# Reviewing an antibody interface on a Methylobacterium recombinase domain protein

The site on this recombinase domain-containing protein from Methylobacterium oxalidis mixes greasy and charged chemistry. Its helices expose alanine, valine and leucine among arginines, so a binder has to cover nonpolar surface without burying unpaired charges.

Target sequence: MSTKLTLAQMKARRLEPAVRELQASGVTSLVGLAKGLNGRGIPPVKGKGTWTVVEVARLLARFAPLKEAA

Starting antibody Fv: VH: QVQLVQSGAEVKKPGSSVKVSCKASGGTFSRLIISWVRQAPGQGLEWMGWIIPRFRLINYAQKFQGRVIITADESSNTAYMELNSLKSEDTAVYYCAKIAIILDDDSDSFIYMFLDIWGQGTMVTVSS VL: DIVLTQTPLSLPVSLGDQASISCRSSQSILPDFPEPVVHWYLQKPGQSPKLLIYKNSNRYSGVPDRFSGSGSGTDFTLKISRVEAEDLGVYFCSQGLYLLRLTFGAGTKLELK

A model of the two together, with the target as the first chain:
Amino acid sequence: MSTKLTLAQMKARRLEPAVRELQASGVTSLVGLAKGLNGRGIPPVKGKGTWTVVEVARLLARFAPLKEAA
Amino acid sequence: QVQLVQSGAEVKKPGSSVKVSCKASGGTFSRLIISWVRQAPGQGLEWMGWIIPRFRLINYAQKFQGRVIITADESSNTAYMELNSLKSEDTAVYYCAKIAIILDDDSDSFIYMFLDIWGQGTMVTVSS
Amino acid sequence: DIVLTQTPLSLPVSLGDQASISCRSSQSILPDFPEPVVHWYLQKPGQSPKLLIYKNSNRYSGVPDRFSGSGSGTDFTLKISRVEAEDLGVYFCSQGLYLLRLTFGAGTKLELK
Repeated sequence: MSTKLTLAQMKARRLEPAVRELQASGVTSLVGLAKGLNGRGIPPVKGKGTWTVVEVARLLARFAPLKEAA
Repeated sequence: QVQLVQSGAEVKKPGSSVKVSCKASGGTFSRLIISWVRQAPGQGLEWMGWIIPRFRLINYAQKFQGRVIITADESSNTAYMELNSLKSEDTAVYYCAKIAIILDDDSDSFIYMFLDIWGQGTMVTVSS
Repeated sequence: DIVLTQTPLSLPVSLGDQASISCRSSQSILPDFPEPVVHWYLQKPGQSPKLLIYKNSNRYSGVPDRFSGSGSGTDFTLKISRVEAEDLGVYFCSQGLYLLRLTFGAGTKLELK
């Protein structure tokens, strides 16, 4: 059964390998993930500035399935 | 669809620890975000933190930072909350609940989160 | 920190009454954040809370249409057009902030006179 993805979700999913690599290295927090993505030179999904805790929260929300809420 | 079933009631002494489990069924555990909320007798609801099991990413409420440990075991579809250095003020019902997320599909992706599925609660009594 | 102020804290009613519960958010509108919304939960006696309304006005699955929510800015309202016995309990409003924080109002107890 296929899940329909938005363009923003497709872009975010391209970052999942980097998130997984950071998790494997021991990162467990939003701050740690922001620092790790910035340390690797990976730009935010929208291409602006550097990763903040808010931008990381937006990234993580885009890994959730569509229409998970009622 | 998703169901959350928690471990049974506990009676603890001050200074000890408690670990409450929350087993999920009826969904894909790795896709869930599990939150912990407590409620002291006759009081309101207090958020403690959440975990995303897929990434082992954890966020603690500032009040509980340093005393709470939230973990998950994907092989058993179970999340855990451990509260250390218990005091009588920690007497409460502890709930796990699933975070639901709605994304606003505009360019900046607004996030709305709420708790759509709740466990039955676990009473933890801390008394001398 | 976000503070949600619910009024009244206790709301005595007769069955069949219309009921109205208010929730005010201390969160200001910021350029990088969405306009605040609230979610509503009902906790019946001896039960866990259950989601009632999300994003101000959307009824969760199985919630009767006598429940309605509204609001904008910092002021939000839950209304029950005709209170039934199964509606008694404590109502909580709630806000989440980008997976960063989740906060609750103190609750409003809907109870019989």

All structures and all verdicts on binding came from computation, not measurement. Residues are numbered sequentially along each chain, and each round was compared with the baseline, the best design up to that point.

## 1. Light-chain Y98H

The modelled interface held steady, so the baseline stayed. Tyr98 had packed on target Val54 and hydrogen-bonded to Arg58. Histidine kept only the packing, suggesting that the hydrogen bond was dispensable.

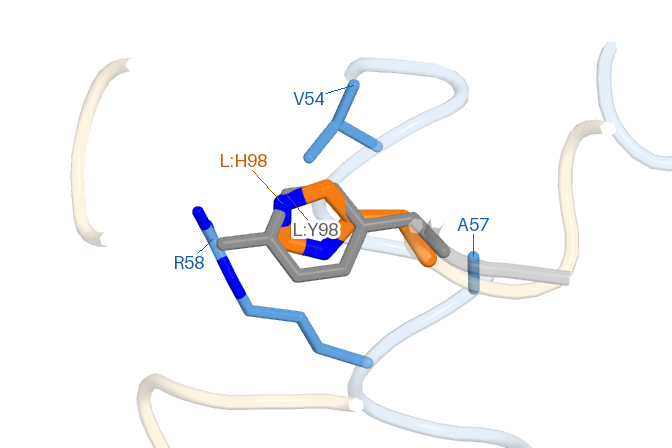
Light-chain Y98H beside target Val54, Ala57 and Arg58, with the old side chain gray, the new one orange and target residues blue. Throughout, dashed lines are the polar contacts of just the one model drawn; the text counts only contacts that most of the models share.

## 2. Heavy-chain I52D/L57S/D116V

These edits were dropped after the modelled interface deteriorated sharply, leaving no reliable pose. Ile52 and Leu57 had both rested on target Leu60, with Leu57 also covering Thr28 and Ser29, while Asp116 only grazed Glu68. Placing polar groups against a leucine was the likeliest cause, though no edit was tested alone.

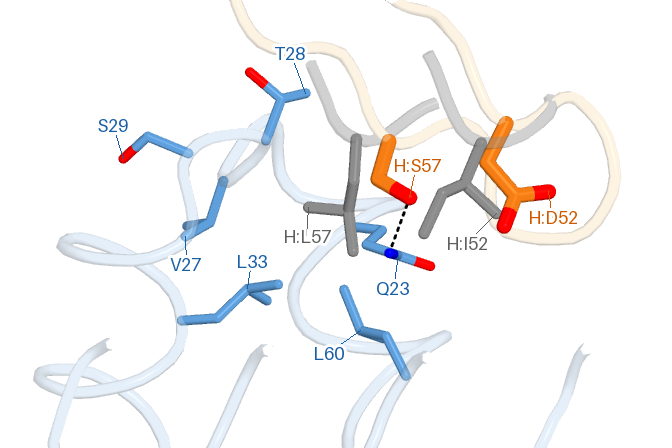
Heavy-chain L57S/I52D with target Gln23, Val27, Thr28, Ser29, Leu33 and Leu60.

## 3. Heavy-chain S109R and light-chain Y98I

The modelled interface improved, and this pair entered the baseline. Ile98 traded tyrosine's contacts for packing on target Ala57 and Arg58, and neighbouring light-chain Leu99 reached Ala61. Arg109, like the serine before it, merely brushed target Arg62. A better nonpolar fit along the helix may explain the gain, but the edits were not separated.

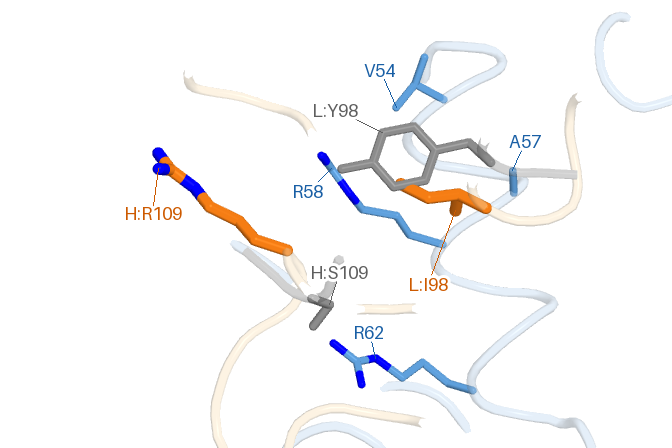
Light-chain Y98I and heavy-chain S109R with target Val54, Ala57, Arg58 and Arg62.

## 4. Heavy-chain I58T

Threonine left the modelled interface about as good as before and was not retained. It preserved isoleucine's backbone hydrogen bond with target Thr28 and added a side-chain bond to that residue's backbone. The new bond may only have replaced one to water.

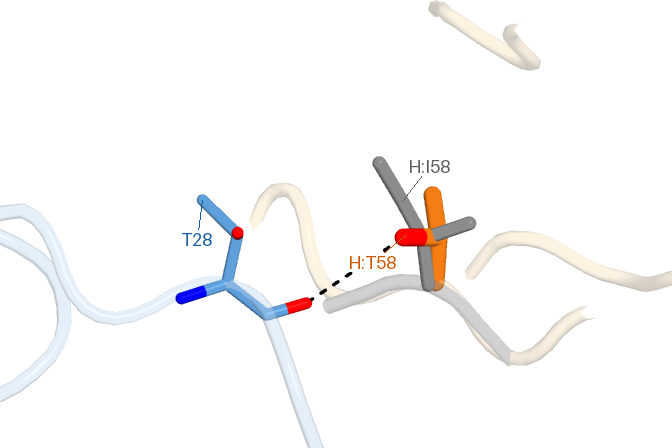
Heavy-chain I58T next to target Thr28.

## 5. Light-chain F33N/L99K

A steep deterioration of the modelled interface ruled out this pair. Leu99 had packed on target Leu60 and Ala61, and Phe33 had skimmed Arg58; neither replacement held a stable contact. Lysine is costly to bury, so it probably withdrew from the nonpolar patch, although the loss of Phe33 may also have mattered.

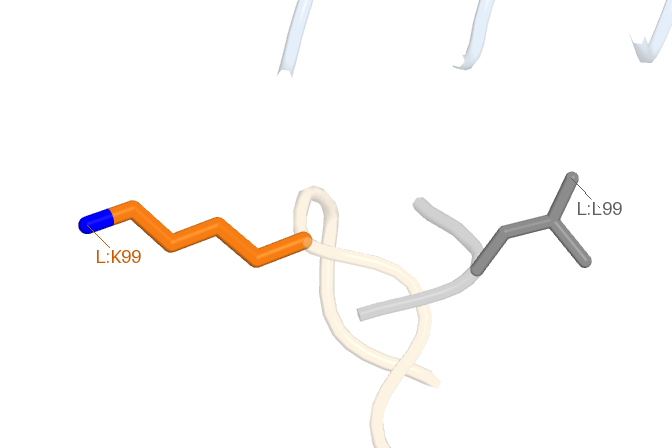
Light-chain L99K, with the old binder overlaid on the new pose and no target residue near enough to draw.

## 6. Heavy-chain R54P and light-chain L99M

The modelled interface deteriorated badly, and the baseline stood. Met99 kept leucine's packing on target Leu60 and Ala61. Arg54 had formed a salt bridge with target Glu16 despite lying near the like-charged Arg20, whereas proline only grazed Arg20. That points to proline, which removed the charge and may have distorted CDR-H2, without isolating it.

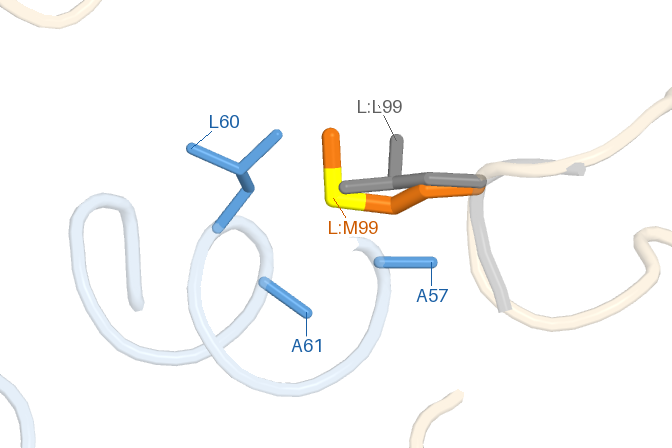
Light-chain L99M with target Ala57, Leu60 and Ala61.

## 7. Heavy-chain I102V

Little changed in the modelled interface, and isoleucine stayed. Neither residue touched the target consistently, which probably made the missing methyl group unimportant.

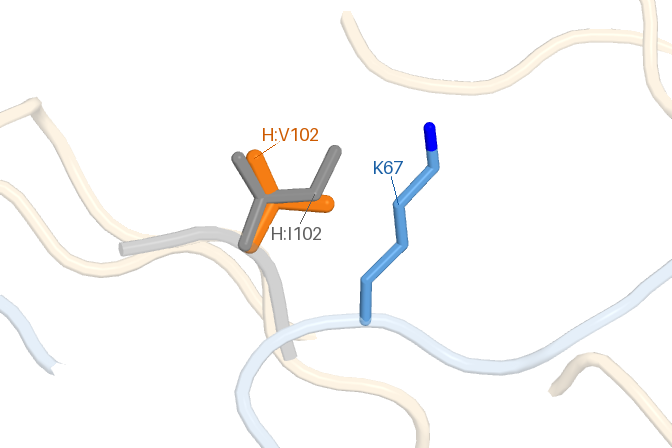
Heavy-chain I102V near target Lys67.

## 8. Heavy-chain I101F

Phenylalanine made the modelled interface deteriorate and was discarded. It kept isoleucine's packing on target Ala61 and Ala64, reached Leu66 and gained a backbone hydrogen bond with Lys67. However, heavy-chain Leu57 lost target Val27, and heavy-chain Leu103 lost Arg62. The larger ring may have gained locally by unseating other parts of the binder.

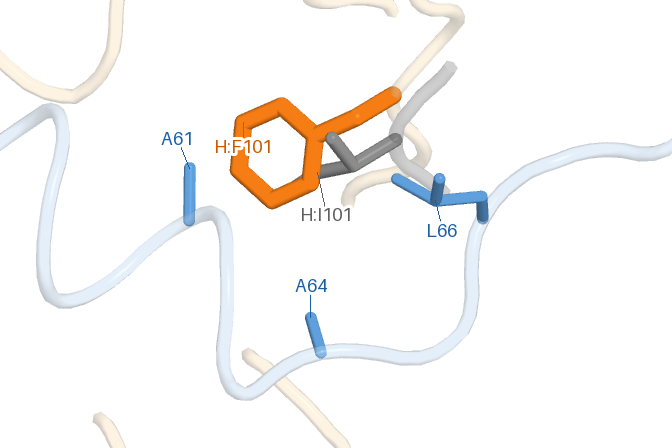
Heavy-chain I101F with target Ala61, Ala64 and Leu66.

## 9. Heavy-chain R54T/L57K/I58N

The modelled interface deteriorated severely, with no dependable pose, so none of these edits survived. Arg54 had paired with target Glu16, Leu57 had covered Val27, Thr28, Ser29 and Leu60, and Ile58 had bonded to the Thr28 backbone. Losing the salt bridge while putting a charge on nonpolar surface was a plausible cause.

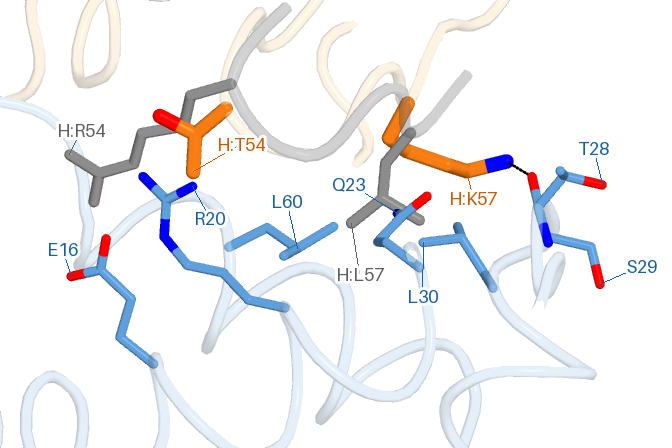
Heavy-chain L57K/R54T with target Glu16, Arg20, Gln23, Thr28, Ser29, Leu30 and Leu60.

## 10. Heavy-chain I101K/I111L and light-chain L100T

This set was left behind because the modelled interface deteriorated. Lys101 hydrogen-bonded extensively to the target backbone from Ala61 to Lys67, where isoleucine had only packed. Meanwhile, Leu111 kept target Ala61 but lost isoleucine's contacts with Arg58 and Arg62, and Thr100 loosened leucine's hold on Ala57. The added polar bonds apparently did not repay the lost packing.

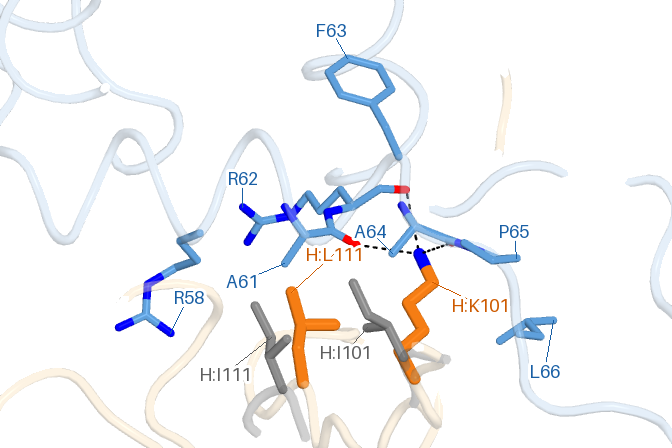
Heavy-chain I101K/I111L with target Arg58, Ala61, Arg62, Phe63, Ala64, Pro65 and Leu66.

## 11. Heavy-chain L57I

With this edit the modelled interface improved, giving a new baseline. Leucine had packed on target Val27, Thr28, Ser29 and Leu60, while isoleucine retained only Thr28, so the contacts did not explain the gain. Its β-branched side chain may have favored a suitable backbone shape.

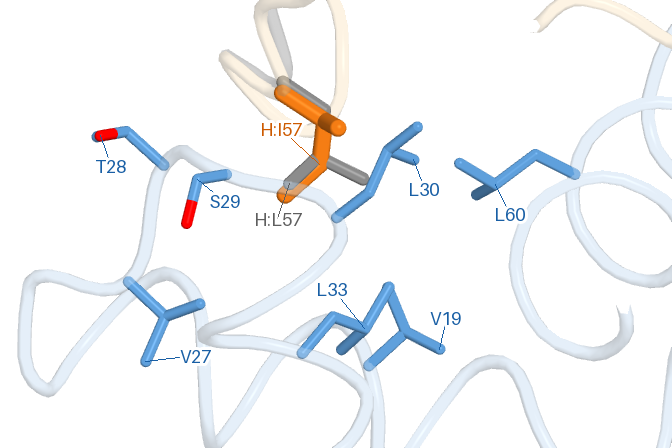
Heavy-chain L57I with target Val19, Val27, Thr28, Ser29, Leu30, Leu33 and Leu60.

## 12. Heavy-chain F55H/R56H/I58N

The modelled interface was essentially unchanged, as was the baseline. His55 kept phenylalanine's packing on target Glu16, Val19 and Phe63, lost Arg20 and added a hydrogen bond to Glu16. His56 bonded to target Gln23, which arginine had only brushed, and Asn58 preserved the backbone bond with Thr28. Tolerance of asparagine here suggested that the other edits had driven the loss in round 9.

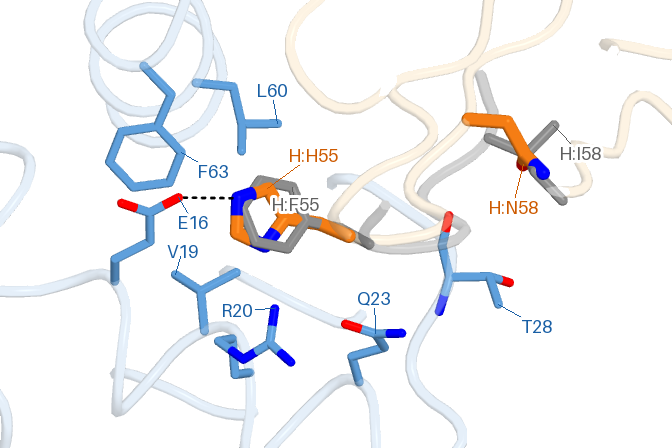
Heavy-chain F55H/I58N with target Glu16, Val19, Arg20, Gln23, Thr28, Leu60 and Phe63.

## 13. Heavy-chain I58Y

Tyrosine was rejected when the modelled interface deteriorated. It kept the backbone bond with target Thr28 and added packing and further hydrogen bonding there, so the contacts gave no explanation. Since threonine and asparagine had been tolerated, bulk may have been the problem.

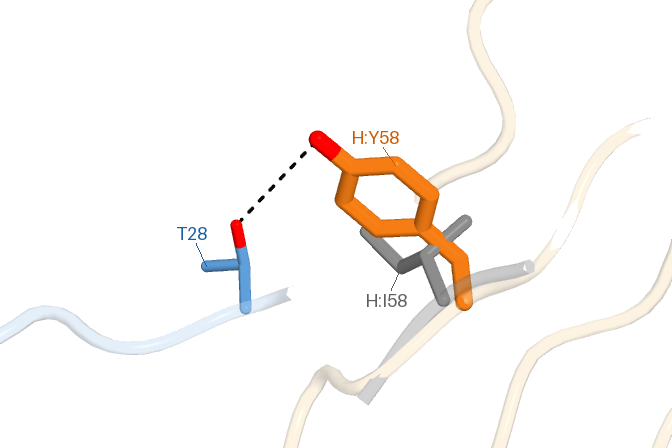
Heavy-chain I58Y next to target Thr28.

## 14. Heavy-chain I52P and light-chain D32F

Together these caused the modelled interface to deteriorate, and the baseline was kept. Pro52 lost isoleucine's packing on target Leu60. Phe32 packed on target Val54 but gave up the backbone hydrogen bond to Arg58 seen with aspartate. Either loss could have been responsible.

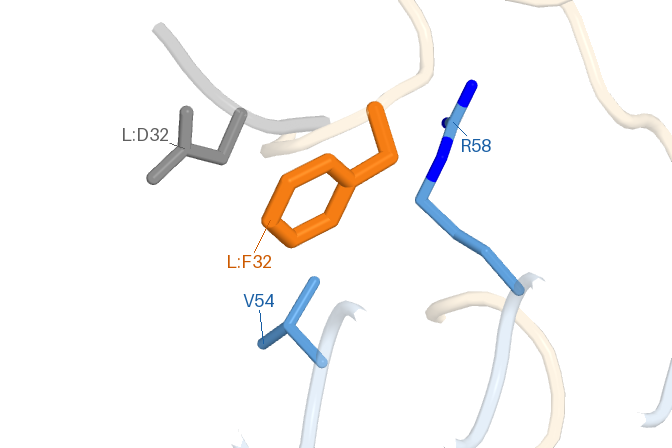
Light-chain D32F with target Val54 and Arg58, the old binder overlaid on the new pose.

## 15. Heavy-chain I52F/I101V and light-chain P34G

The modelled interface improved, and all three edits joined the baseline. Phe52 kept target Leu60 and extended to Phe63, while heavy-chain Phe55 also reached Leu60, suggesting a fuller hydrophobic cluster. Val101 gave up target Ala61, kept Ala64 and gained a backbone bond with Lys67. Light-chain position 34 made no lasting contact as proline or glycine. The credit could not be divided among them.

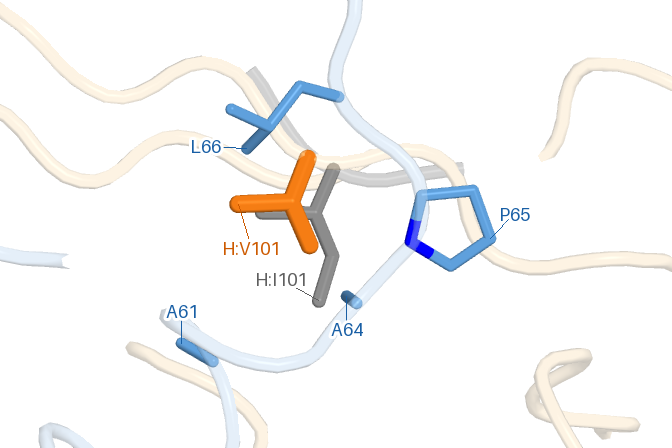
Heavy-chain I101V with target Ala61, Ala64, Pro65 and Leu66.

## The resulting design and the target's preferences

The best design came from round 15 and carried heavy-chain I52F/L57I/I101V/S109R and light-chain P34G/Y98I. Its modelled interface was far better than the starting one, though predicted with only moderate confidence.

Final Fv: VH: QVQLVQSGAEVKKPGSSVKVSCKASGGTFSRLIISWVRQAPGQGLEWMGWIFPRFRIINYAQKFQGRVIITADESSNTAYMELNSLKSEDTAVYYCAKIAVILDDDSDRFIYMFLDIWGQGTMVTVSS VL: DIVLTQTPLSLPVSLGDQASISCRSSQSILPDFGEPVVHWYLQKPGQSPKLLIYKNSNRYSGVPDRFSGSGSGTDFTLKISRVEAEDLGVYFCSQGLILLRLTFGAGTKLELK

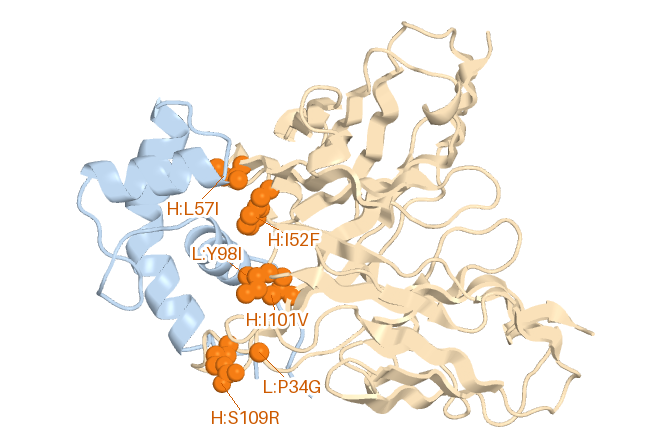
The final complex, with the target pale blue, the binder pale orange and side chains differing from the start as orange spheres.

The predictions favored nonpolar cover for target Leu60 and Phe63, supplied by heavy-chain Phe52, a ring at 55 and isoleucine at 57. They also favored aliphatic residues at light-chain 98 to 100 and heavy-chain 111, along the target helix from Val53 to Ala61. Modest side chains suited heavy-chain 58 and 101, whose backbones paired with target Thr28 and Lys67.

The favored design paired charges around this core: heavy-chain Arg54 with target Glu16, Asp108 with Arg62, and Asp116 with Lys67. The predictions argued against large aromatics at heavy-chain 58 and 101. Less directly, since these came in combinations, they discouraged proline at heavy-chain 52 or 54 and charges facing target Leu60. Added hydrogen bonds alone were a poor guide to predicted binding.